Nanobody variants against a Lysobacter histidine kinase

The target was a histidine kinase from Lysobacter, possibly a single domain of it, with the sequence: MSVPLDDATERQWRHGLRNELNVITMAVSTALAMLDHGAEPERIREHLKRAEAGCKRCRTMVMDPRDAAEHP

The starting binder was a nanobody (VHH) with the sequence: DVQLVESGGGLVQPGGSLRLSCAASGFTSSDAVLGWFRQAPGKEREFIGAITWKLGDAYYEVSEKGRFTISRDNSKNTLYLQMNSLRPEDTAVYYCAAVVYEGRDDPVMYWGQGTLVTVSS

A model of the two together, with the target as the first chain:
Amino acid sequence: MSVPLDDATERQWRHGLRNELNVITMAVSTALAMLDHGAEPERIREHLKRAEAGCKRCRTMVMDPRDAAEHP
Amino acid sequence: DVQLVESGGGLVQPGGSLRLSCAASGFTSSDAVLGWFRQAPGKEREFIGAITWKLGDAYYEVSEKGRFTISRDNSKNTLYLQMNSLRPEDTAVYYCAAVVYEGRDDPVMYWGQGTLVTVSS
Repeated sequence: MSVPLDDATERQWRHGLRNELNVITMAVSTALAMLDHGAEPERIREHLKRAEAGCKRCRTMVMDPRDAAEHP
Repeated sequence: DVQLVESGGGLVQPGGSLRLSCAASGFTSSDAVLGWFRQAPGKEREFIGAITWKLGDAYYEVSEKGRFTISRDNSKNTLYLQMNSLRPEDTAVYYCAAVVYEGRDDPVMYWGQGTLVTVSS
């Protein structure tokens, strides 16, 4: 049961969400680069887990936009 | 304090080349991923590619047939973007970005202020 966001809070929320999506993108891209260069599986797994953690943060931000906007 | 400062932008003719630099300082962990984004006028920010700071493994989302190359020189704390065969659609503000995983639970993403690249005849 969320309270509607005001304009300033919504812009901060969108900014934070975009940053998390960019963090996820860089983690996935890093894992793909490591795979292409034959890196050890544990290093690839580490970056995939970082991408997964970013996805979980995005899910939380969608479920509680007010908290996310105040914790970018 | 992490600081990212881009340089090397400017005017270039179609078909030309340009090398962008990003002076990166303020992080002590080799556990960082740096990358390049760009934003053309009226468009959303687009991911170009990333590189692992310690090992130098690079990945590219821009499929321009290898026109762009990301590299870094740890001795100079500098990230590079070499752009070749430039076209007018490459006109954009180019941003250096870093994700620093110190602490691991909540990595911090840092952005430079951007450098403008204009490709025009």

The site lay on the target's helices. Binder V33, F37, A50 and V99 gathered around target M26, forming a hydrophobic centre. On one side, binder M109 and W111 covered target N22, and W111 hydrogen-bonded to target N19. On the other, CDR2 reached target A33 and R43. Binder D31 and Y101 engaged target R50, and the CDR3 backbone met target R57. Numbering is sequential along each chain and follows no antibody scheme.

All structures and outcomes were computed rather than measured, with effects on binding inferred from how the modelled interfaces scored. Each round was built on and compared with the template, the best design up to that point.

Round 1 combined D31->Q and V33->W in CDR1 with D105->S in CDR3, and ranked far worse. Binder D31 had formed a salt bridge with target R50, V33 had rested against target M26 and T30, and D105 had made a backbone hydrogen bond to target R57. The variant could not be placed reliably, so its contacts were unknown, but lost charge pairing and crowding by tryptophan were plausible causes.

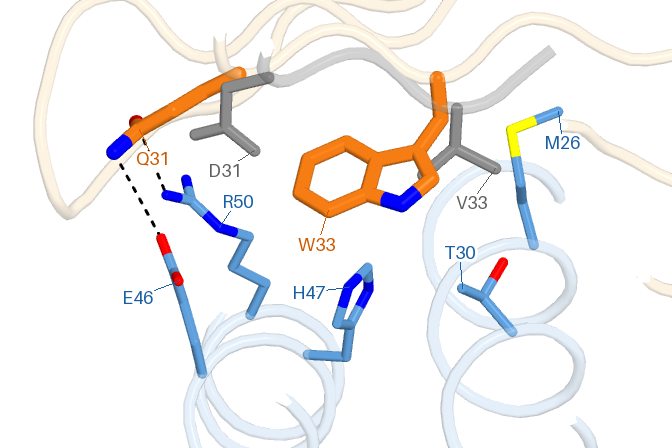
V33->W and D31->Q are shown near target M26, T30 and R50, with old side chains gray, new ones orange and target residues blue. Throughout, dashed lines are the polar contacts of just the one model drawn; some don't hold up in repeat predictions, and the text doesn't count them.

In round 2, L55->Y in CDR2 with Y101->N and D106->K in CDR3 was predicted to weaken binding. In the template, binder L55 lay against target R43 and Y101 against target R50, while D106 grazed target R57. No dependable pose emerged. Asparagine lacks the broad ring on which an arginine can rest, and lysine may have been repelled by R57.

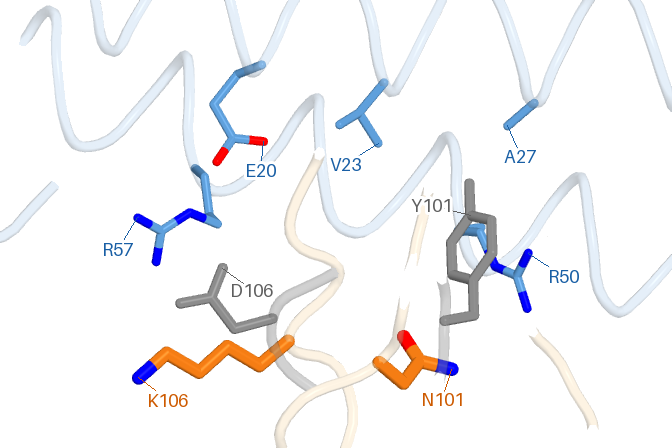
Y101->N and D106->K are shown with target V23, R50 and R57.

Round 3 introduced L55->I, V99->E and Y101->F, for a predicted loss. Binder V99, in CDR3, had contacted target V23 and M26, a nonpolar patch where a carboxylate would be costly to bury. The changes beside target R43 and R50 were more conservative, but neither was tested alone, and the new pose was uncertain.

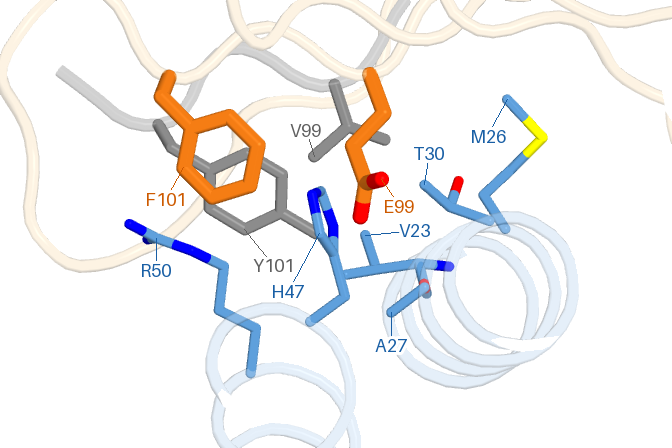
V99->E and Y101->F appear beside target V23, M26 and R50.

With D31->Y, A97->R and D106->H in round 4, the modelled interface deteriorated sharply. Binder A97, at the base of CDR3, had only brushed target M26, and a long, charged arginine probably suited that spot poorly. The other changes removed acidic groups near target R50 and R57. The resulting contacts could not be assigned.

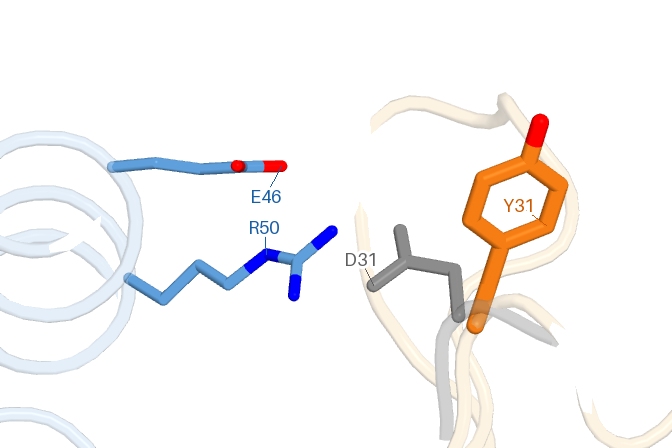
D31->Y is shown near target E46 and R50, with the variant laid onto the template's pose.

Round 5 paired V33->T with D57->E in CDR2 and ranked worse. Binder D57 had made only glancing contact with target A33, M34 and H37. Threonine is about the size of valine, but its hydroxyl may have been a poor partner for target M26. With no trustworthy pose, this remained an inference.

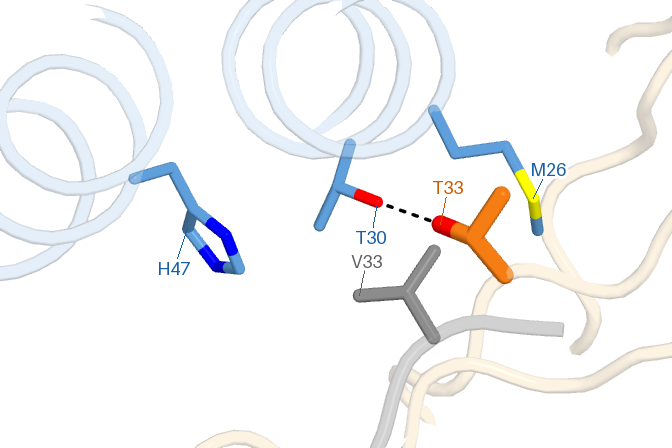
V33->T is drawn with target M26, T30 and H47.

V33->R, Y101->W and P107->W, in round 6, were predicted to weaken binding greatly. Binder P107 in CDR3 had lightly touched target V23 and R57. All the new side chains were larger, and the arginine put a positive charge where valine had met target M26. Crowding was a reasonable suspicion, although the binder's placement was unresolved.

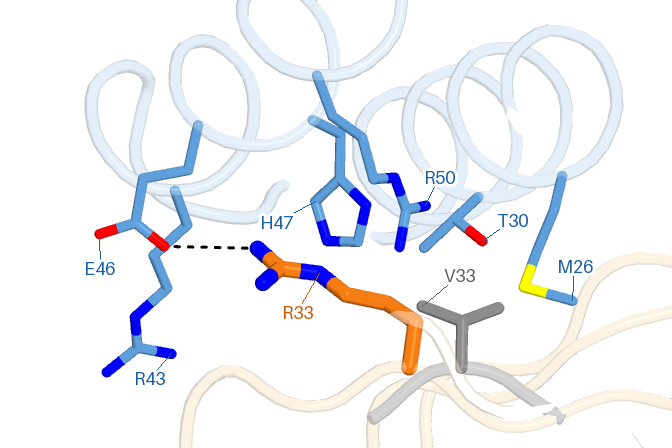
V33->R is shown among target M26, T30, E46 and R50.

Round 7 tested V33->Y, A97->W and M109->H, which together were predicted to be harmful. Binder M109 in CDR3 had lain across target N22 and V23, and histidine is more polar and less flexible. The other changes added large rings near target M26, where space may have been limited. The model gave no firm new contacts.

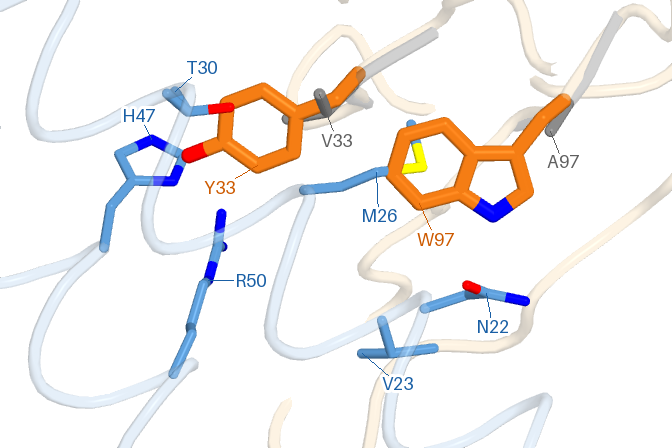
V33->Y and A97->W, overlaid on the template's pose, are shown with target N22, M26 and T30.

In round 8, G35->F, D57->V and Y101->W produced a large predicted loss. Binder G35 in CDR1 had just reached target M26 despite having no side chain, so a phenyl ring could have obstructed the hydrophobic centre. Tryptophan also altered the ring facing target R50. The pose was too uncertain to distinguish these possibilities.

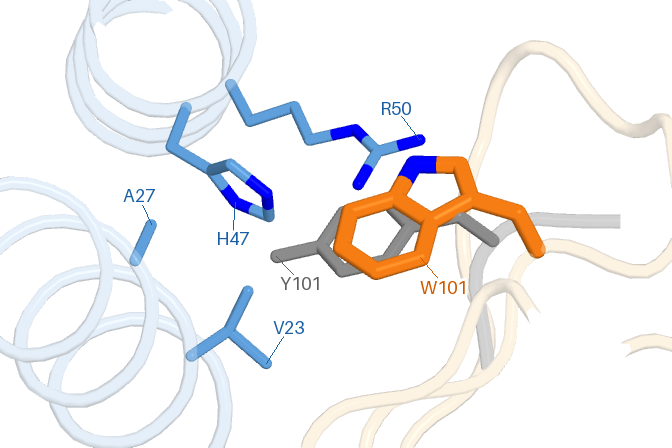
Y101->W, placed on the template's pose, is shown near target A27, H47 and R50.

The round 9 variant, carrying Y59->M, V99->Y and M109->L, ranked worse. Binder Y59 in CDR2 had covered target S29, L32 and A33, while V99 and M109 both met target V23. The replacements stayed largely hydrophobic, suggesting that shape mattered as well, but no reliable complex was available to confirm it.

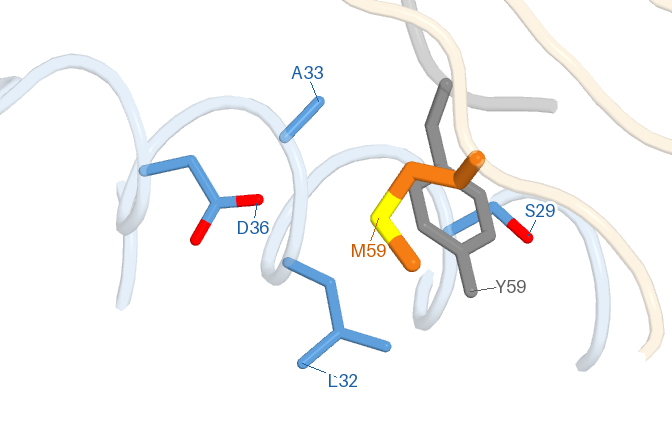
Y59->M appears with target S29, L32 and A33.

Round 10 made Y59->F, R104->L and D106->L, and was predicted to be very harmful. Binder R104 and D106 in CDR3 had been in marginal contact with target R50 and R57, respectively. The leucines stripped charge from a loop facing a polar surface, and phenylalanine removed the hydroxyl at position 59. No clear pose explained the size of the loss, and the starting design remained the template.

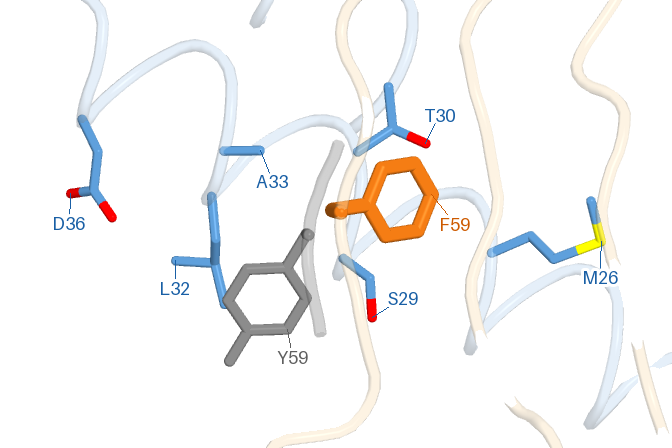
Y59->F is shown against target S29, L32, A33 and D36.

Round 11 paired T52->V with D57->S, both in CDR2, and was predicted to strengthen binding. Binder T52 had pressed on target T30, whereas valine only skimmed target M34 and H47, and S57 had no lasting contact. Binder Y59 gained packing on target M34 and H37, while binder V33, F37 and F47 lost theirs on target T30, N22 and T25, respectively. Removing a hydroxyl and a charge may have let the loop settle differently. Both changes were carried forward.

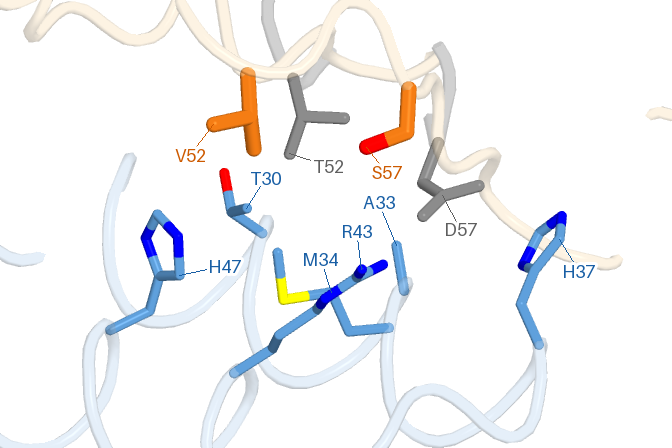
T52->V and D57->S are drawn with target T30, M34, H37 and H47.

In round 12, the CDR3 changes Y101->I, D105->E and D106->G ranked far worse. In the new template, binder D106 formed a salt bridge with target R57, alongside the backbone hydrogen bond from D105. Glycine could not keep that bridge, and isoleucine removed the ring against target R50. Either might explain the result, though the variant had no well-defined pose.

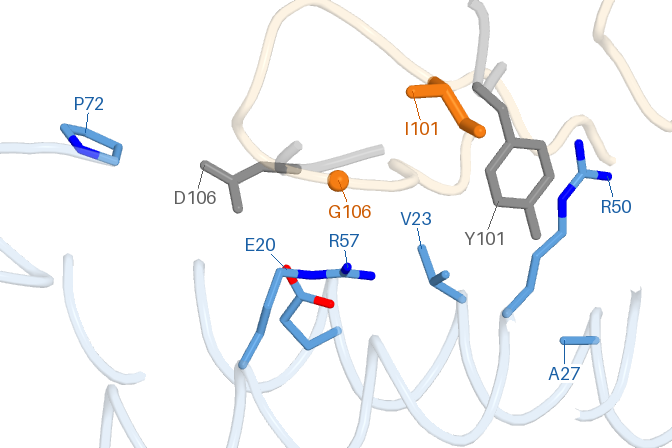
Y101->I and D106->G, laid onto the template's pose, are shown with target R50 and R57.

After L34->M, V52->F and P107->L in round 13, the modelled interface deteriorated greatly. Binder L34 in CDR1 had no consistent target contact, V52 sat near target M34 and H47, and P107 leaned on target R57. Losing the rigid proline may have loosened CDR3, but the new contacts could not be established.

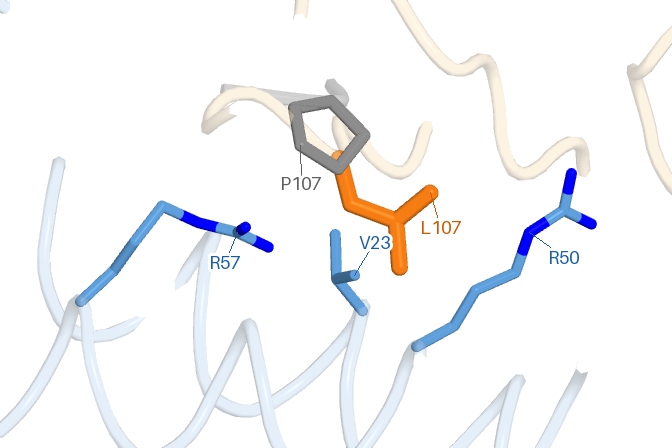
P107->L, overlaid on the template's pose, appears near target V23, R50 and R57.

Round 14 combined S57->N, Y59->I and D105->E, giving a predicted loss. Binder I59 kept the tyrosine's contact with target A33 but not those with M34 and H37. Binder E105 lost the backbone hydrogen bond to target R57, and N57, like serine, held no stable contact. In the framework, binder F37 and F47 regained target N22 and T25, and W111 gained a hydrogen bond to target N19, apparently without making up the difference.

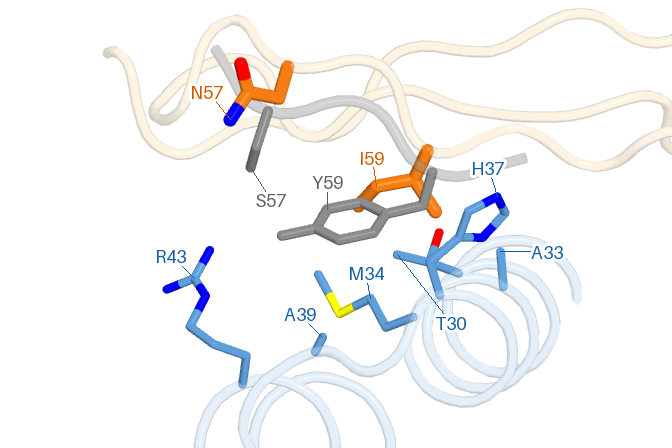
Y59->I and S57->N are shown beside target A33, M34 and H37.

S57->Q, Y59->F and M109->E, in round 15, were predicted to weaken binding severely. Binder M109 had nestled against target N22 and M26 and made a backbone hydrogen bond to target N19. Glutamate probably suited this partly nonpolar setting badly. Without a reliable pose, a contribution from the CDR2 changes could not be excluded.

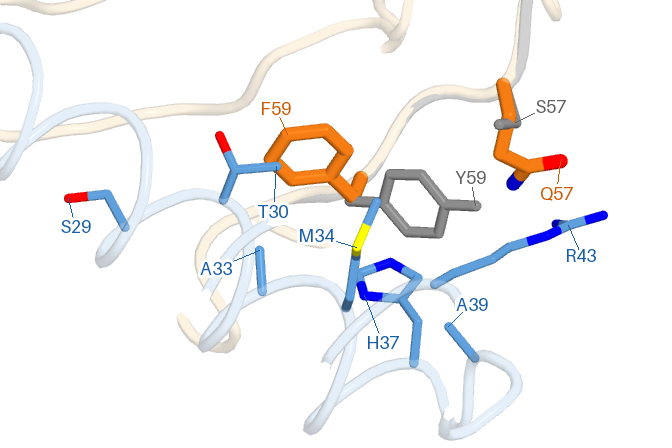
Y59->F and S57->Q, placed on the template's pose, are drawn with target A33, M34 and H37.

Round 16 introduced V52->Y, Y59->I and V108->I, and the modelled interface improved. Binder Y52 lay against target M34, R43 and H47, a surface that valine had scarcely reached. Binder I59 gave up the tyrosine's contacts, and I108 in CDR3 lost a faint touch on target N19 and V23, while binder F37 and F47 recovered target N22 and T25. Because Y59->I had also appeared in round 14, its effect could not be separated from its companions. This variant became the template.

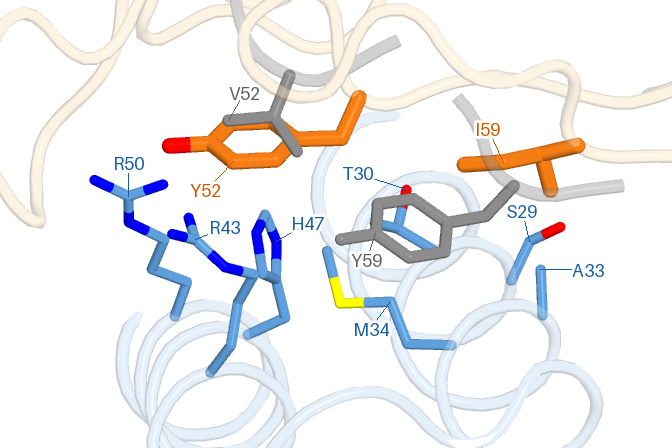
V52->Y and Y59->I are shown with target A33, M34, R43 and H47.

In round 17, Y52->V, L55->G and D105->R ranked better. Binder V52 only brushed target T30, M34, R43 and H47, and G55 kept little of the leucine's contact with target R43. Binder R105 lost the backbone hydrogen bond to target R57 and found no steady partner. These sparser contacts did not explain the gain, but they indicated that a ring at position 52 was dispensable. All three changes were kept.

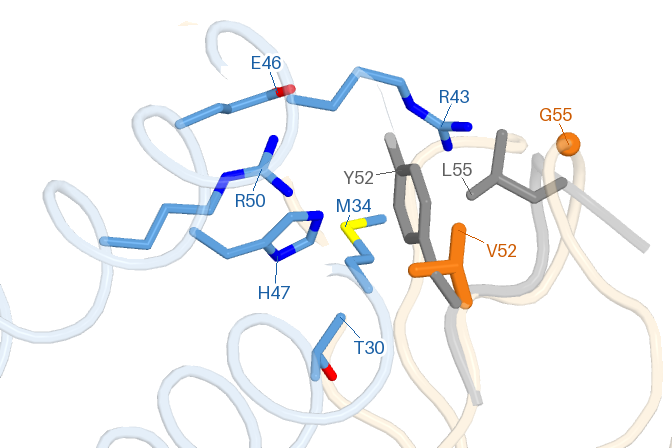
Y52->V and L55->G appear near target T30, M34, R43 and H47.

Round 18 made K54->A, G55->I and I59->Y in CDR2, for a large predicted loss. Binder A54 lost a slight contact with target R43, I55 met target H37, and Y59 returned to target S29, L32 and A33. Binder V33 and V52 gained packing on target T30, and R105 on target K49. However, binder Y60 left target A33 and H37, and D106 no longer packed against target R57. The binder seemed to have shifted into a less favorable position despite the added contacts.

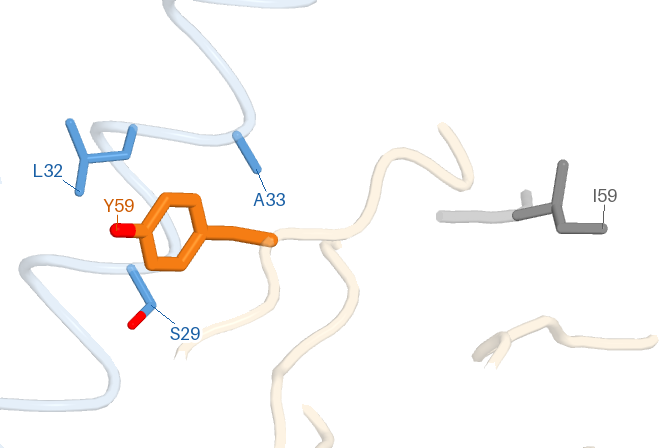
I59->Y is shown with target S29, L32 and A33, with the old binder laid onto the new pose.

D31->W and Y101->Q, in round 19, ranked far worse. Binder W31 rested on target H47 and R50, removing an acid from beside target E46 but also the salt bridge to R50. Binder Q101 hydrogen-bonded to R50 in place of the ring's packing. Elsewhere, binder P107 lost its packing on target R57, and W111 its hydrogen bond to target N19. Target R50 appeared better served by an acid and an aromatic ring in their original places.

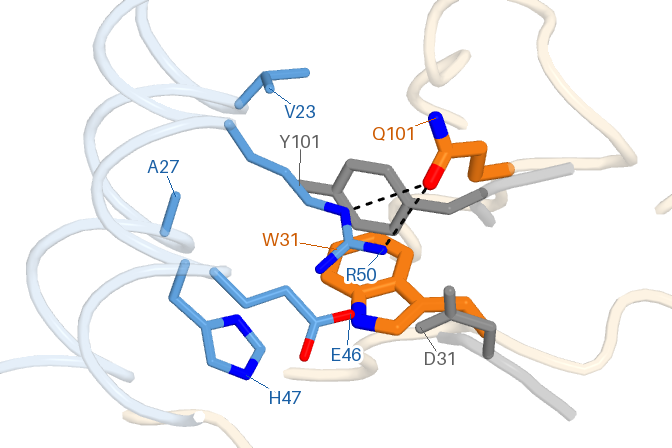
D31->W and Y101->Q are drawn with target E46, H47 and R50.

The best design was that of round 17, which ranked far better than the start and had a confidently predicted interface. It carried T52->V, L55->G, D57->S, Y59->I, D105->R and V108->I, giving the sequence: DVQLVESGGGLVQPGGSLRLSCAASGFTSSDAVLGWFRQAPGKEREFIGAIVWKGGSAIYEVSEKGRFTISRDNSKNTLYLQMNSLRPEDTAVYYCAAVVYEGRRDPIMYWGQGTLVTVSS

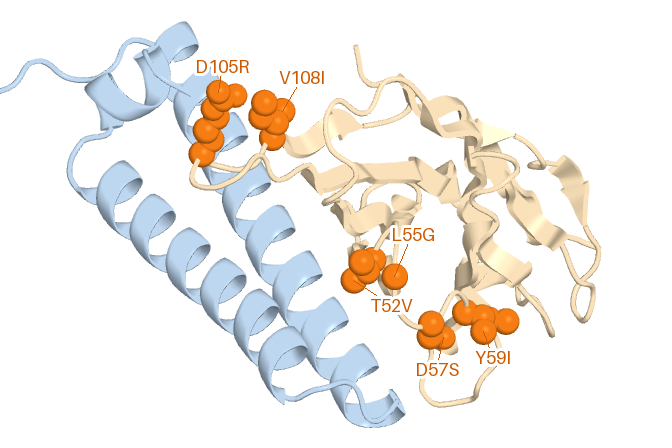
The whole final complex is shown with the target pale blue, the binder pale orange and the side chains that differ from the start as orange spheres.

Overall, the predictions favored a closely fitted hydrophobic surface around target M26, built from compact binder residues V33, A50 and V99 and the framework rings F37 and F47. Beside it, they favored a flexible, nonpolar M109 over target N19, N22 and V23, with binder W111 hydrogen-bonding to N19. Two target arginines each took an acid and a ring: binder D31 and Y101 for R50, and binder D106 and P107 for R57. At the CDR2 edge, the preferred combination was uncharged, lightly contacting residues at binder positions 52, 55, 57 and 59, with framework Y60 covering target A33 and H37.

The predictions disfavored variants that added bulk or polarity around target M26, replaced the partners of those arginines, or substituted binder M109. Since every round combined changes, these preferences rest on recurring patterns rather than isolated effects, and added contacts alone did not ensure a predicted gain.